The target is Xre, a transcriptional regulator of the helix-turn-helix family. Its binding site is made of several helical stretches and adjoining loops, and the binder is a 119-residue nanobody.

Target sequence: MESNILGNRLKTLRLEANLTQEEFGKPYSLKKSTVSQYESGSSRPDDELKKRIALDYNVSLDWLMGLTDTKNYESKETTIALHSDTDYKDLPPEAKEEIYNFIDYIKNKYKDKK

Starting nanobody: EVQLVESGGGLVQAGGSLRLSCAASGFDSPVLLMGWYRQAPGKQRVVVASIRINGNTNYPDSVKGRFTISRDNAKNTVYLQMNSLKPEDTAVYYCAKIKPDYGLKPEHWGQGTQVTVSS

Structure prediction before any mutation:
Amino acid sequence: MESNILGNRLKTLRLEANLTQEEFGKPYSLKKSTVSQYESGSSRPDDELKKRIALDYNVSLDWLMGLTDTKNYESKETTIALHSDTDYKDLPPEAKEEIYNFIDYIKNKYKDKK
Amino acid sequence: EVQLVESGGGLVQAGGSLRLSCAASGFDSPVLLMGWYRQAPGKQRVVVASIRINGNTNYPDSVKGRFTISRDNAKNTVYLQMNSLKPEDTAVYYCAKIKPDYGLKPEHWGQGTQVTVSS
């Protein structure tokens, strides 16, 4: 019986990253046994954990959940945070404040969700 | 405490190659996203490569095809292979741990390693 698409895809991510079950679980405070249970289907991770893993490994949540065969997000043109990408010193003060508020909103919305 | 330690910098002639290493230690878990940055004298620190724990990489056009980032997750170590080096590549190269959220903001930096490319 192979009804555990989520567990198989978690195992796929772990093995692609060359991690033990213990190593895979550490960012999420999971024991090796818990990761083993998720991979076998004996237990299931909650929705917050699934979302966090998908973000960390840059895969779509739909793929992780088995709703699609497309594993990766469309290639983010990943603009790794660079000082040179933010040339806002020429902006009026109101615009700078708006940018700061938006950045804080995004950071708070997506900060470490165990 | 967490540390990132770069090595492999040095003096090399134009057209030459160098391989940088970055060993991560003190982290409680595998580092999910790593990058190499460089800072030339008087300039801002800019990214030259990034790699996620699953091997997904990204490069700016200025180094694409010449630089290759790789990682060994068992050793928690990241490498930057730099080929066809040019004097313009002269900089201090920094390894960074990047938060893999939507901000993609560097969280921790190494001390840097000098790369000097002579003509």

Residues are numbered sequentially along each chain, not by an antibody scheme. None of these nanobodies has been made or assayed, so every structure and binding effect is a prediction. Each mutant is built on the working design, the best so far, and compared with it.

Problem: What do the swaps R52Y and G103T do to affinity for Xre?

Solution: They greatly raise predicted affinity. In CDR2, R52 hydrogen-bonds to the backbone of target D56 and rests against target N58, whereas Y52 lies across target D56, Y57 and N58. CDR3 position 103 makes no lasting contact either way. The pose shifts, bringing binder L32 against target Y57 and letting binder N56 hydrogen-bond to the target N58 backbone. The ring plausibly suits this surface, though neither swap is isolated here. Both enter the working design.

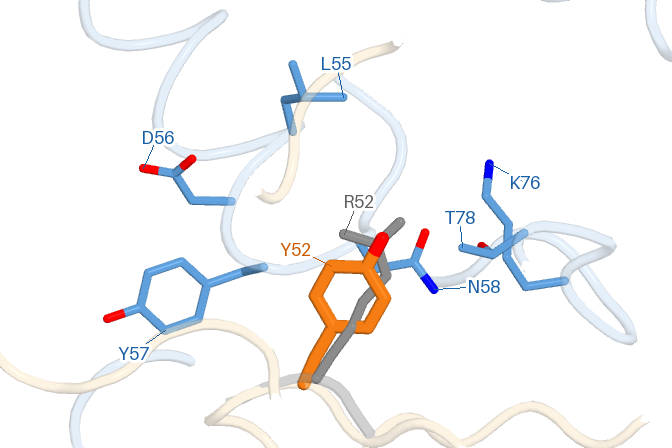
R52Y is shown with the old side chain gray, the new one orange and target residues, including D56, Y57 and N58, blue. Throughout, dashed lines are the polar contacts of just the one model drawn; the description keeps to bonds found in a majority of the models.

Problem: What is the net effect of S50E on binding?

Solution: A large predicted loss. S50 in CDR2 has no stable target contact, and the mutant cannot be placed reliably on Xre, so contacts leave the loss unexplained.

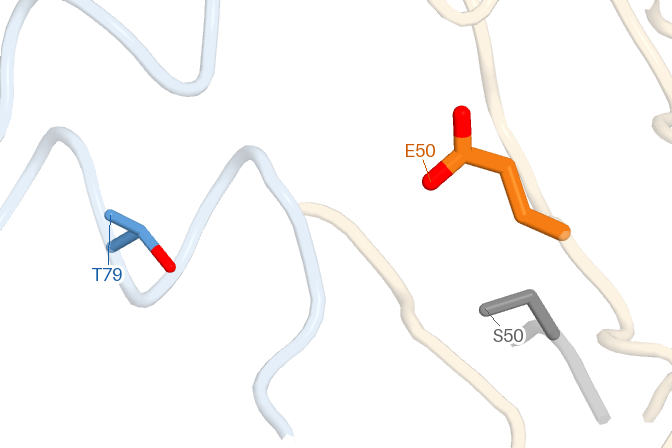
S50E is shown with target T79.

Problem: Should we worry that S29Y with N54G might spoil binding?

Solution: Yes, binding is predicted to worsen sharply. Beforehand, S29 in CDR1 touches target P27, while N54 in CDR2 lies against target Y57 and hydrogen-bonds to its backbone. The mutant yields no trustworthy pose, and this pair alone cannot assign blame.

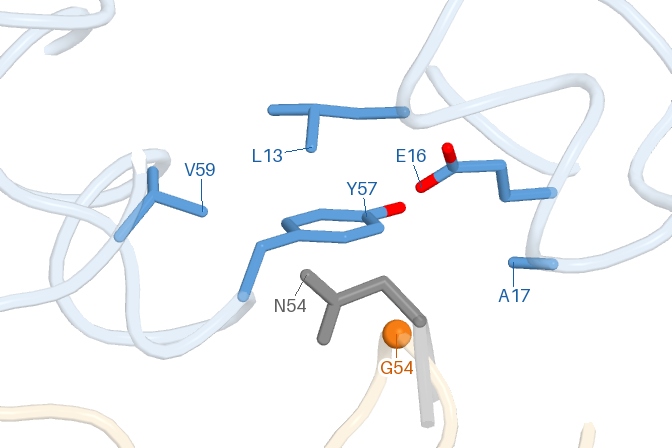
N54G is shown with target residues including A17 and Y57.

Problem: What does N56S do to affinity?

Solution: It raises predicted affinity. N56 in CDR2 hydrogen-bonds to target N72 and the target N58 backbone, while serine bonds only to N58. Framework V47 also loses contact with target L82. The shorter polar side chain may simply fit better beside this loop. S56 joins the working design.

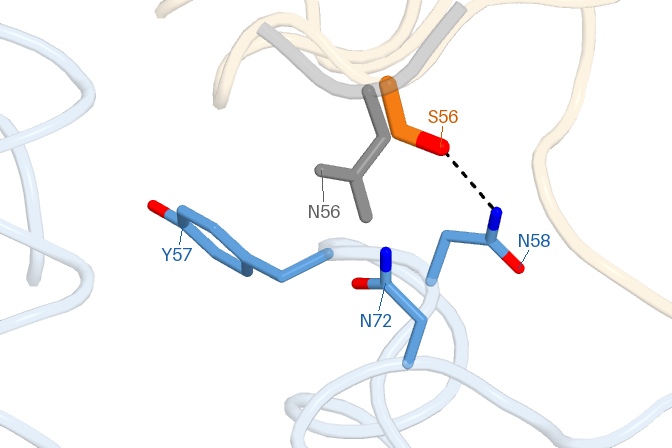
N56S is shown with target Y57, N58 and N72.

Problem: What is the net effect of Y52R?

Solution: A large loss in modelled binding. Tyrosine covers target D56, Y57 and N58; arginine keeps only N58 and adds a hydrogen bond to the target L55 backbone. The nanobody shifts, and its I53 leaves target A17 and L19. Since T103 remains, this isolates the value of Y52, probably its broad ring surface.

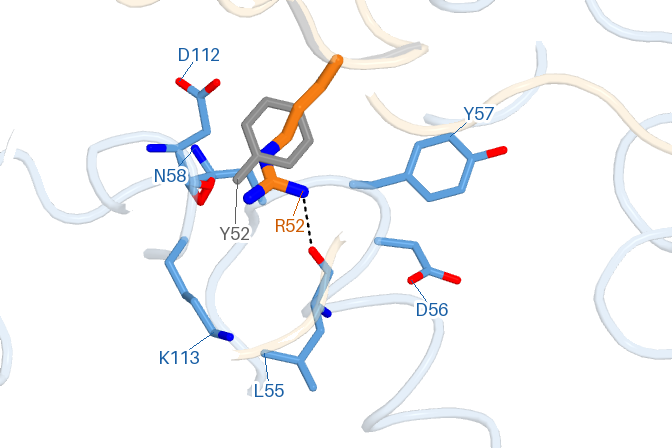
Y52R is shown near target L55 to N58, with the old binder overlaid on the new pose.

Problem: Is S29F with L32P cause for concern?

Solution: Yes, predicted binding is far weaker. In CDR1, S29 rests on target K26 and P27, which phenylalanine only grazes. L32 touches target D56 and Y57, but proline reaches only D56. In the altered pose, binder P30 loses target E23, and binder I53 loses target A17 and L19. Added bulk or a constrained backbone could be responsible.

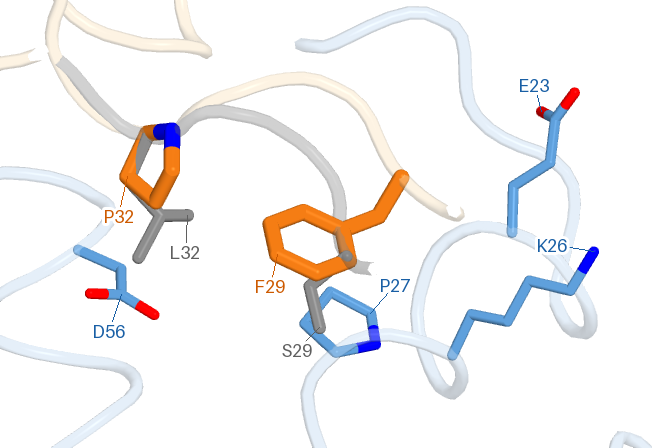
S29F and L32P are shown with target E23, K26, P27 and D56 in the new pose.

Problem: How does S29D affect affinity?

Solution: Predicted affinity is about unchanged, so S29 stays. Serine touches target K26 and P27, while aspartate keeps only P27. Despite their opposite charges, no salt bridge to the lysine appears.

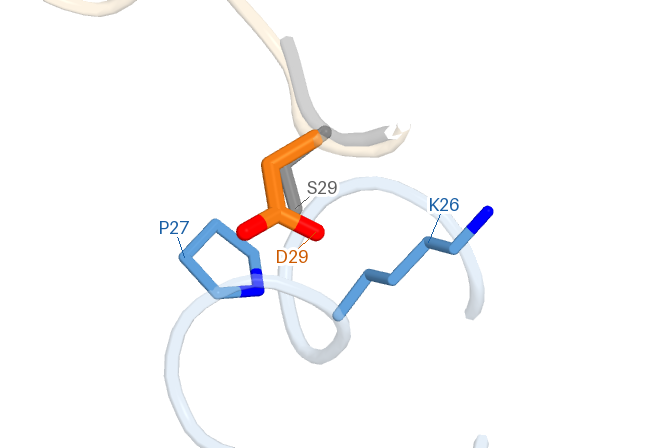
S29D is shown with target K26 and P27 in the new pose.

Problem: What is the net result of P100T?

Solution: Essentially no change in computed binding. P100 in CDR3 sits against target D56. Threonine keeps that contact and adds a hydrogen bond to it as the pose moves. The bond may merely offset the cost of shedding water or losing proline's rigidity. P100 stays.

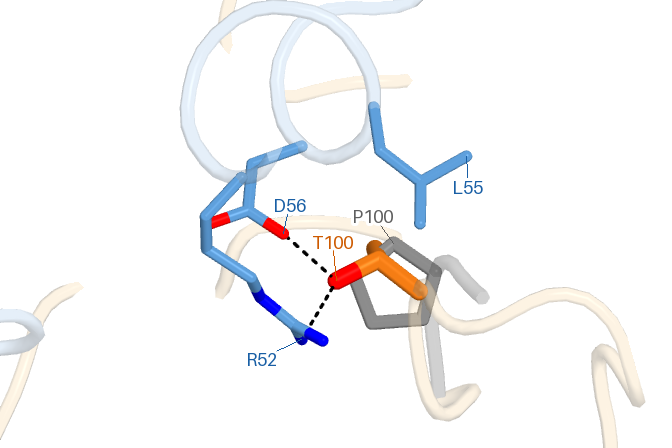
P100T is shown with target R52, L55 and D56 in the new pose.

Problem: Should we worry about N54G on its own?

Solution: No, it is predicted to enhance binding. Glycine gives up asparagine's packing and backbone hydrogen bond with target Y57, only brushing target A17 and Y57. As the pose adjusts, binder S56 settles against target N58, though binder Y52 loses target Y57 and binder I53 loses target A17. Glycine's flexibility may let CDR2 sit more comfortably. G54 joins the working design, and suspicion for the earlier paired loss falls on S29Y, although that mutant still carried N56.

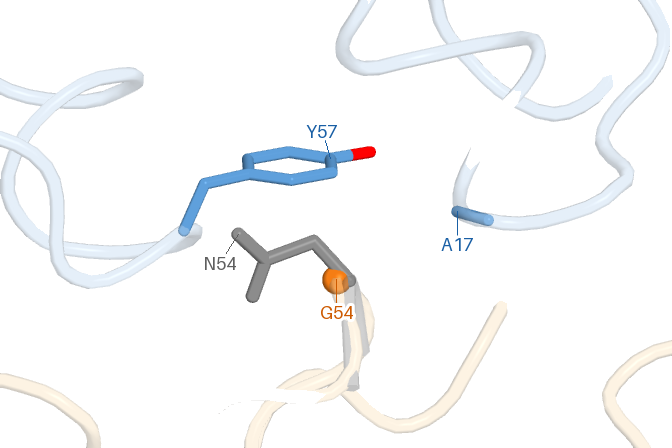
N54G is shown with target A17 and Y57 in the new pose.

Problem: What does D101G do to affinity?

Solution: It leaves predicted affinity much the same. Neither residue at this CDR3 position engages Xre consistently, which probably makes the charge dispensable. The swap is not kept.

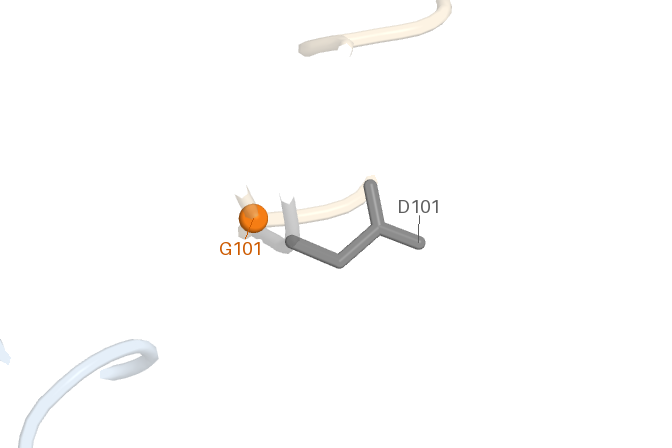
D101G is shown in the new pose, with no target residue near enough to draw.

Problem: What is the net effect of combining P30E and L104V?

Solution: A large predicted loss, with a changed pose. P30 in CDR1 nestles against target L19, E23 and P27. Glutamate retains only L19 and brings its negative charge close to target E23, suggesting repulsion. In CDR3, L104 lies on target T78, A81 and L82, whereas valine just skims target H83. Either swap could contribute.

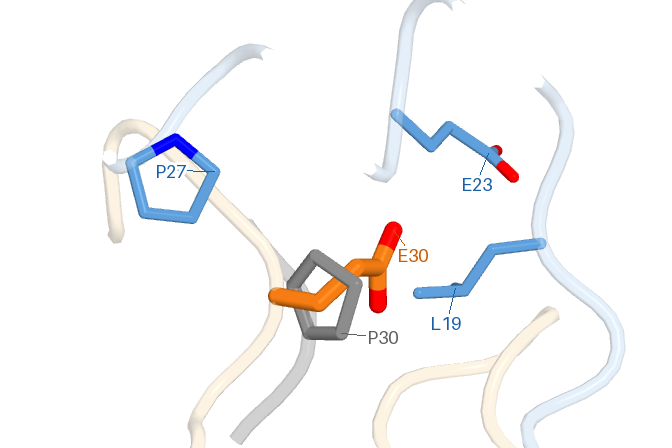
P30E is shown with target L19, E23 and P27.

Problem: Is there reason to fear that P30F harms binding?

Solution: Yes, binding is expected to weaken. Phenylalanine keeps proline's contacts with target L19 and E23 but loses target P27. The pose moves, giving binder D28 a backbone hydrogen bond to target K26 while separating binder I53 from target L19. This patch seems to prefer compact proline to a larger hydrophobic group.

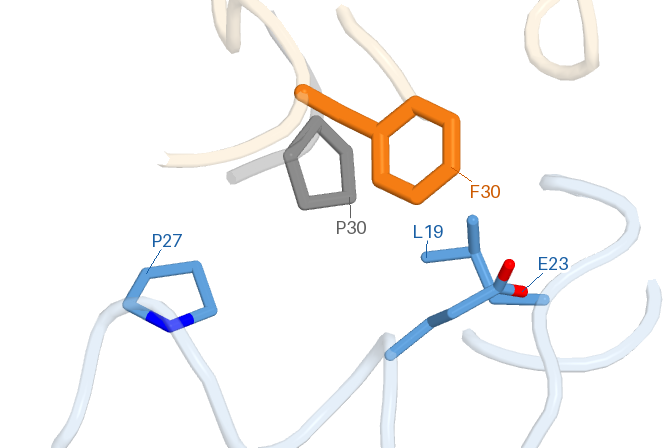
P30F is shown with target L19, E23 and P27.

Problem: What happens to affinity with S29Q?

Solution: Modelled affinity stays roughly level. Glutamine meets target K26 and P27 as serine does, although the pose changes and binder Y102 leaves target L55. The position apparently tolerates several polar side chains. S29 stays.

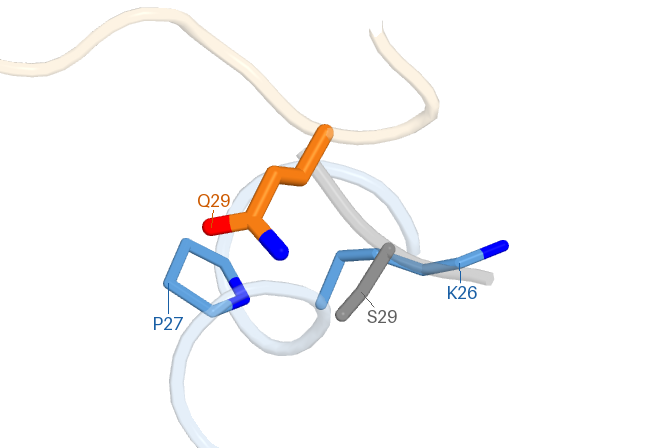
S29Q is shown with target K26 and P27.

Problem: On balance, how does S56E change binding?

Solution: It brings a predicted loss. Serine both hydrogen-bonds to target N58 and fits against it. Glutamate, in a shifted pose, bonds to target N58 and N72 but lacks that packing. Asparagine also reaches N72 and also trails serine, so a close fit seems to matter more than the extra bond.

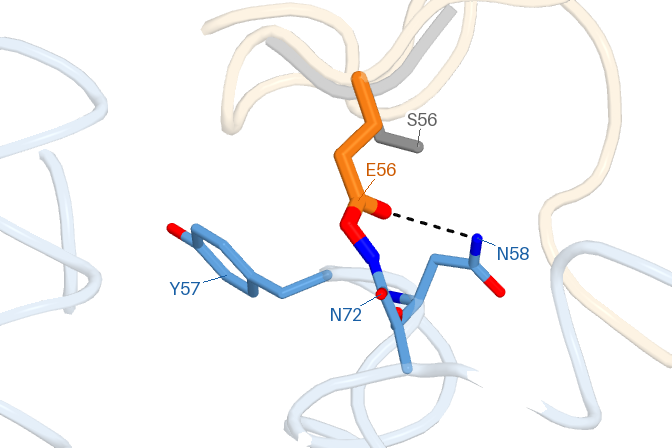
S56E is shown with target Y57, N58 and N72 in the new pose.

Problem: Should we worry that L104S might undermine binding?

Solution: No, predicted binding is about the same. Leucine's contacts with target T78, A81 and L82 give way to glancing ones with target A81 and D85 as the pose shifts. That packing appears dispensable, which points toward P30E in the earlier pair, although valine is never tried alone. L104 stays.

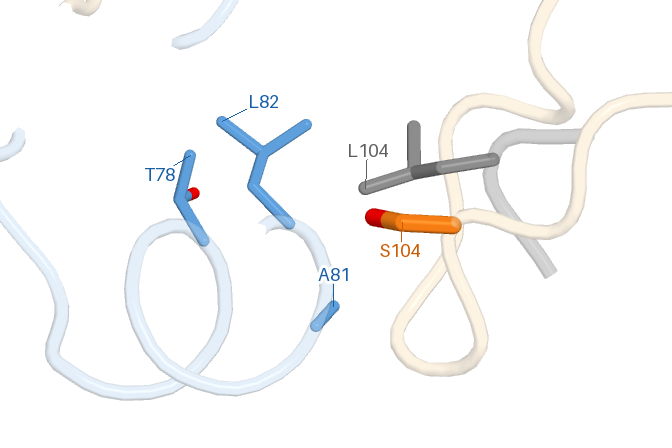
L104S is shown with target T78, A81 and L82.

Problem: What do P100W and T103Y together do to affinity?

Solution: They lower predicted affinity greatly. P100 touches target D56, while T103 has no persistent partner. With both swaps, no dependable pose emerges. Two large rings might crowd or reshape CDR3, but their effects cannot be separated.

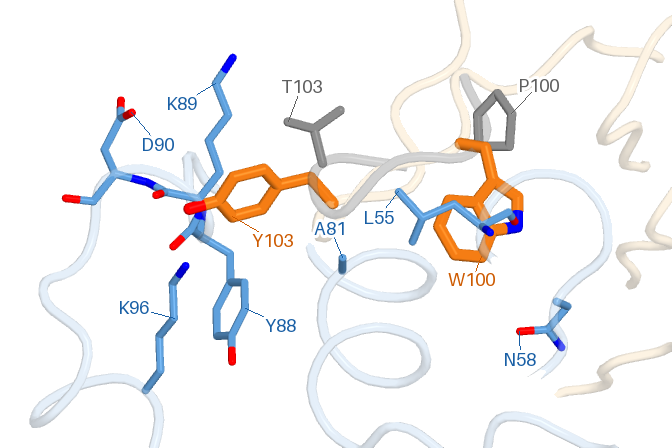
P100W and T103Y are laid onto the earlier design's pose, with target residues including L55, N58 and A81.

Problem: What is the net effect of Y52A?

Solution: A large loss in computed binding. Tyrosine lies against target D56 and N58, whereas alanine scarcely reaches D56. The pose changes, and binder P100 and Y102 lose target D56 and L55, respectively. The ring therefore seems to help position CDR3 as well.

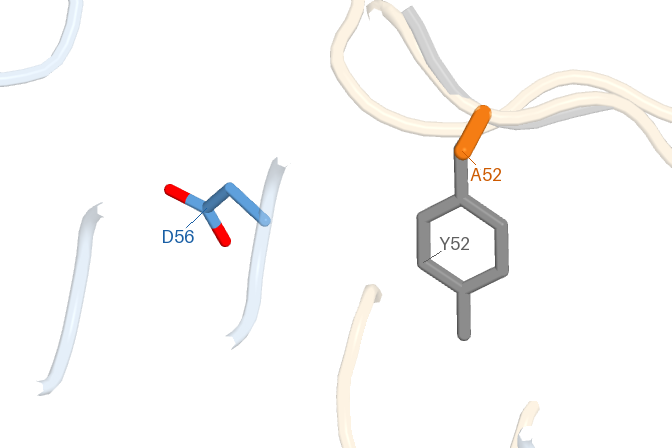
Y52A is shown with target D56 in the new pose.

The best design overall carries R52Y, N54G, N56S and G103T. It is predicted to bind far better than the starting nanobody, with moderate confidence in the modelled interface.

Final nanobody: EVQLVESGGGLVQAGGSLRLSCAASGFDSPVLLMGWYRQAPGKQRVVVASIYIGGSTNYPDSVKGRFTISRDNAKNTVYLQMNSLKPEDTAVYYCAKIKPDYTLKPEHWGQGTQVTVSS

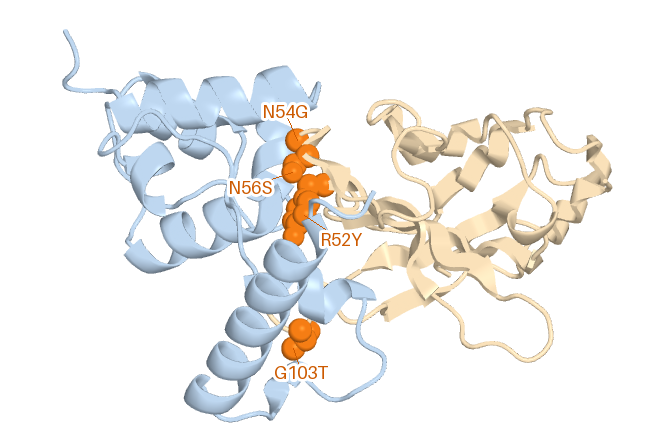
The final complex shows Xre in pale blue and the nanobody in pale orange, with side chains that differ from the start as orange spheres.

The predictions favor a binder whose CDR2 fits closely against target D56, Y57 and N58. That means tyrosine at binder position 52, glycine at 54 and a small polar serine at 56. They also favor compact P30 against target L19, E23 and P27. Binder I53 is never varied, but its hydrophobic contact with target L19 disappears in several poorer mutants. Binder position 29 accepts polar alternatives, and positions 100, 101 and 104 tolerate threonine, glycine and serine, respectively.

The predictions disfavor arginine or alanine at 52, glutamate at 50 or 56, and phenylalanine at 30. Glutamate at 30, proline at 32 and aromatic residues at 29, 100 or 103 are suspect, on evidence from paired swaps only. Across this site, close fit appears to do more for predicted affinity than additional hydrogen bonds.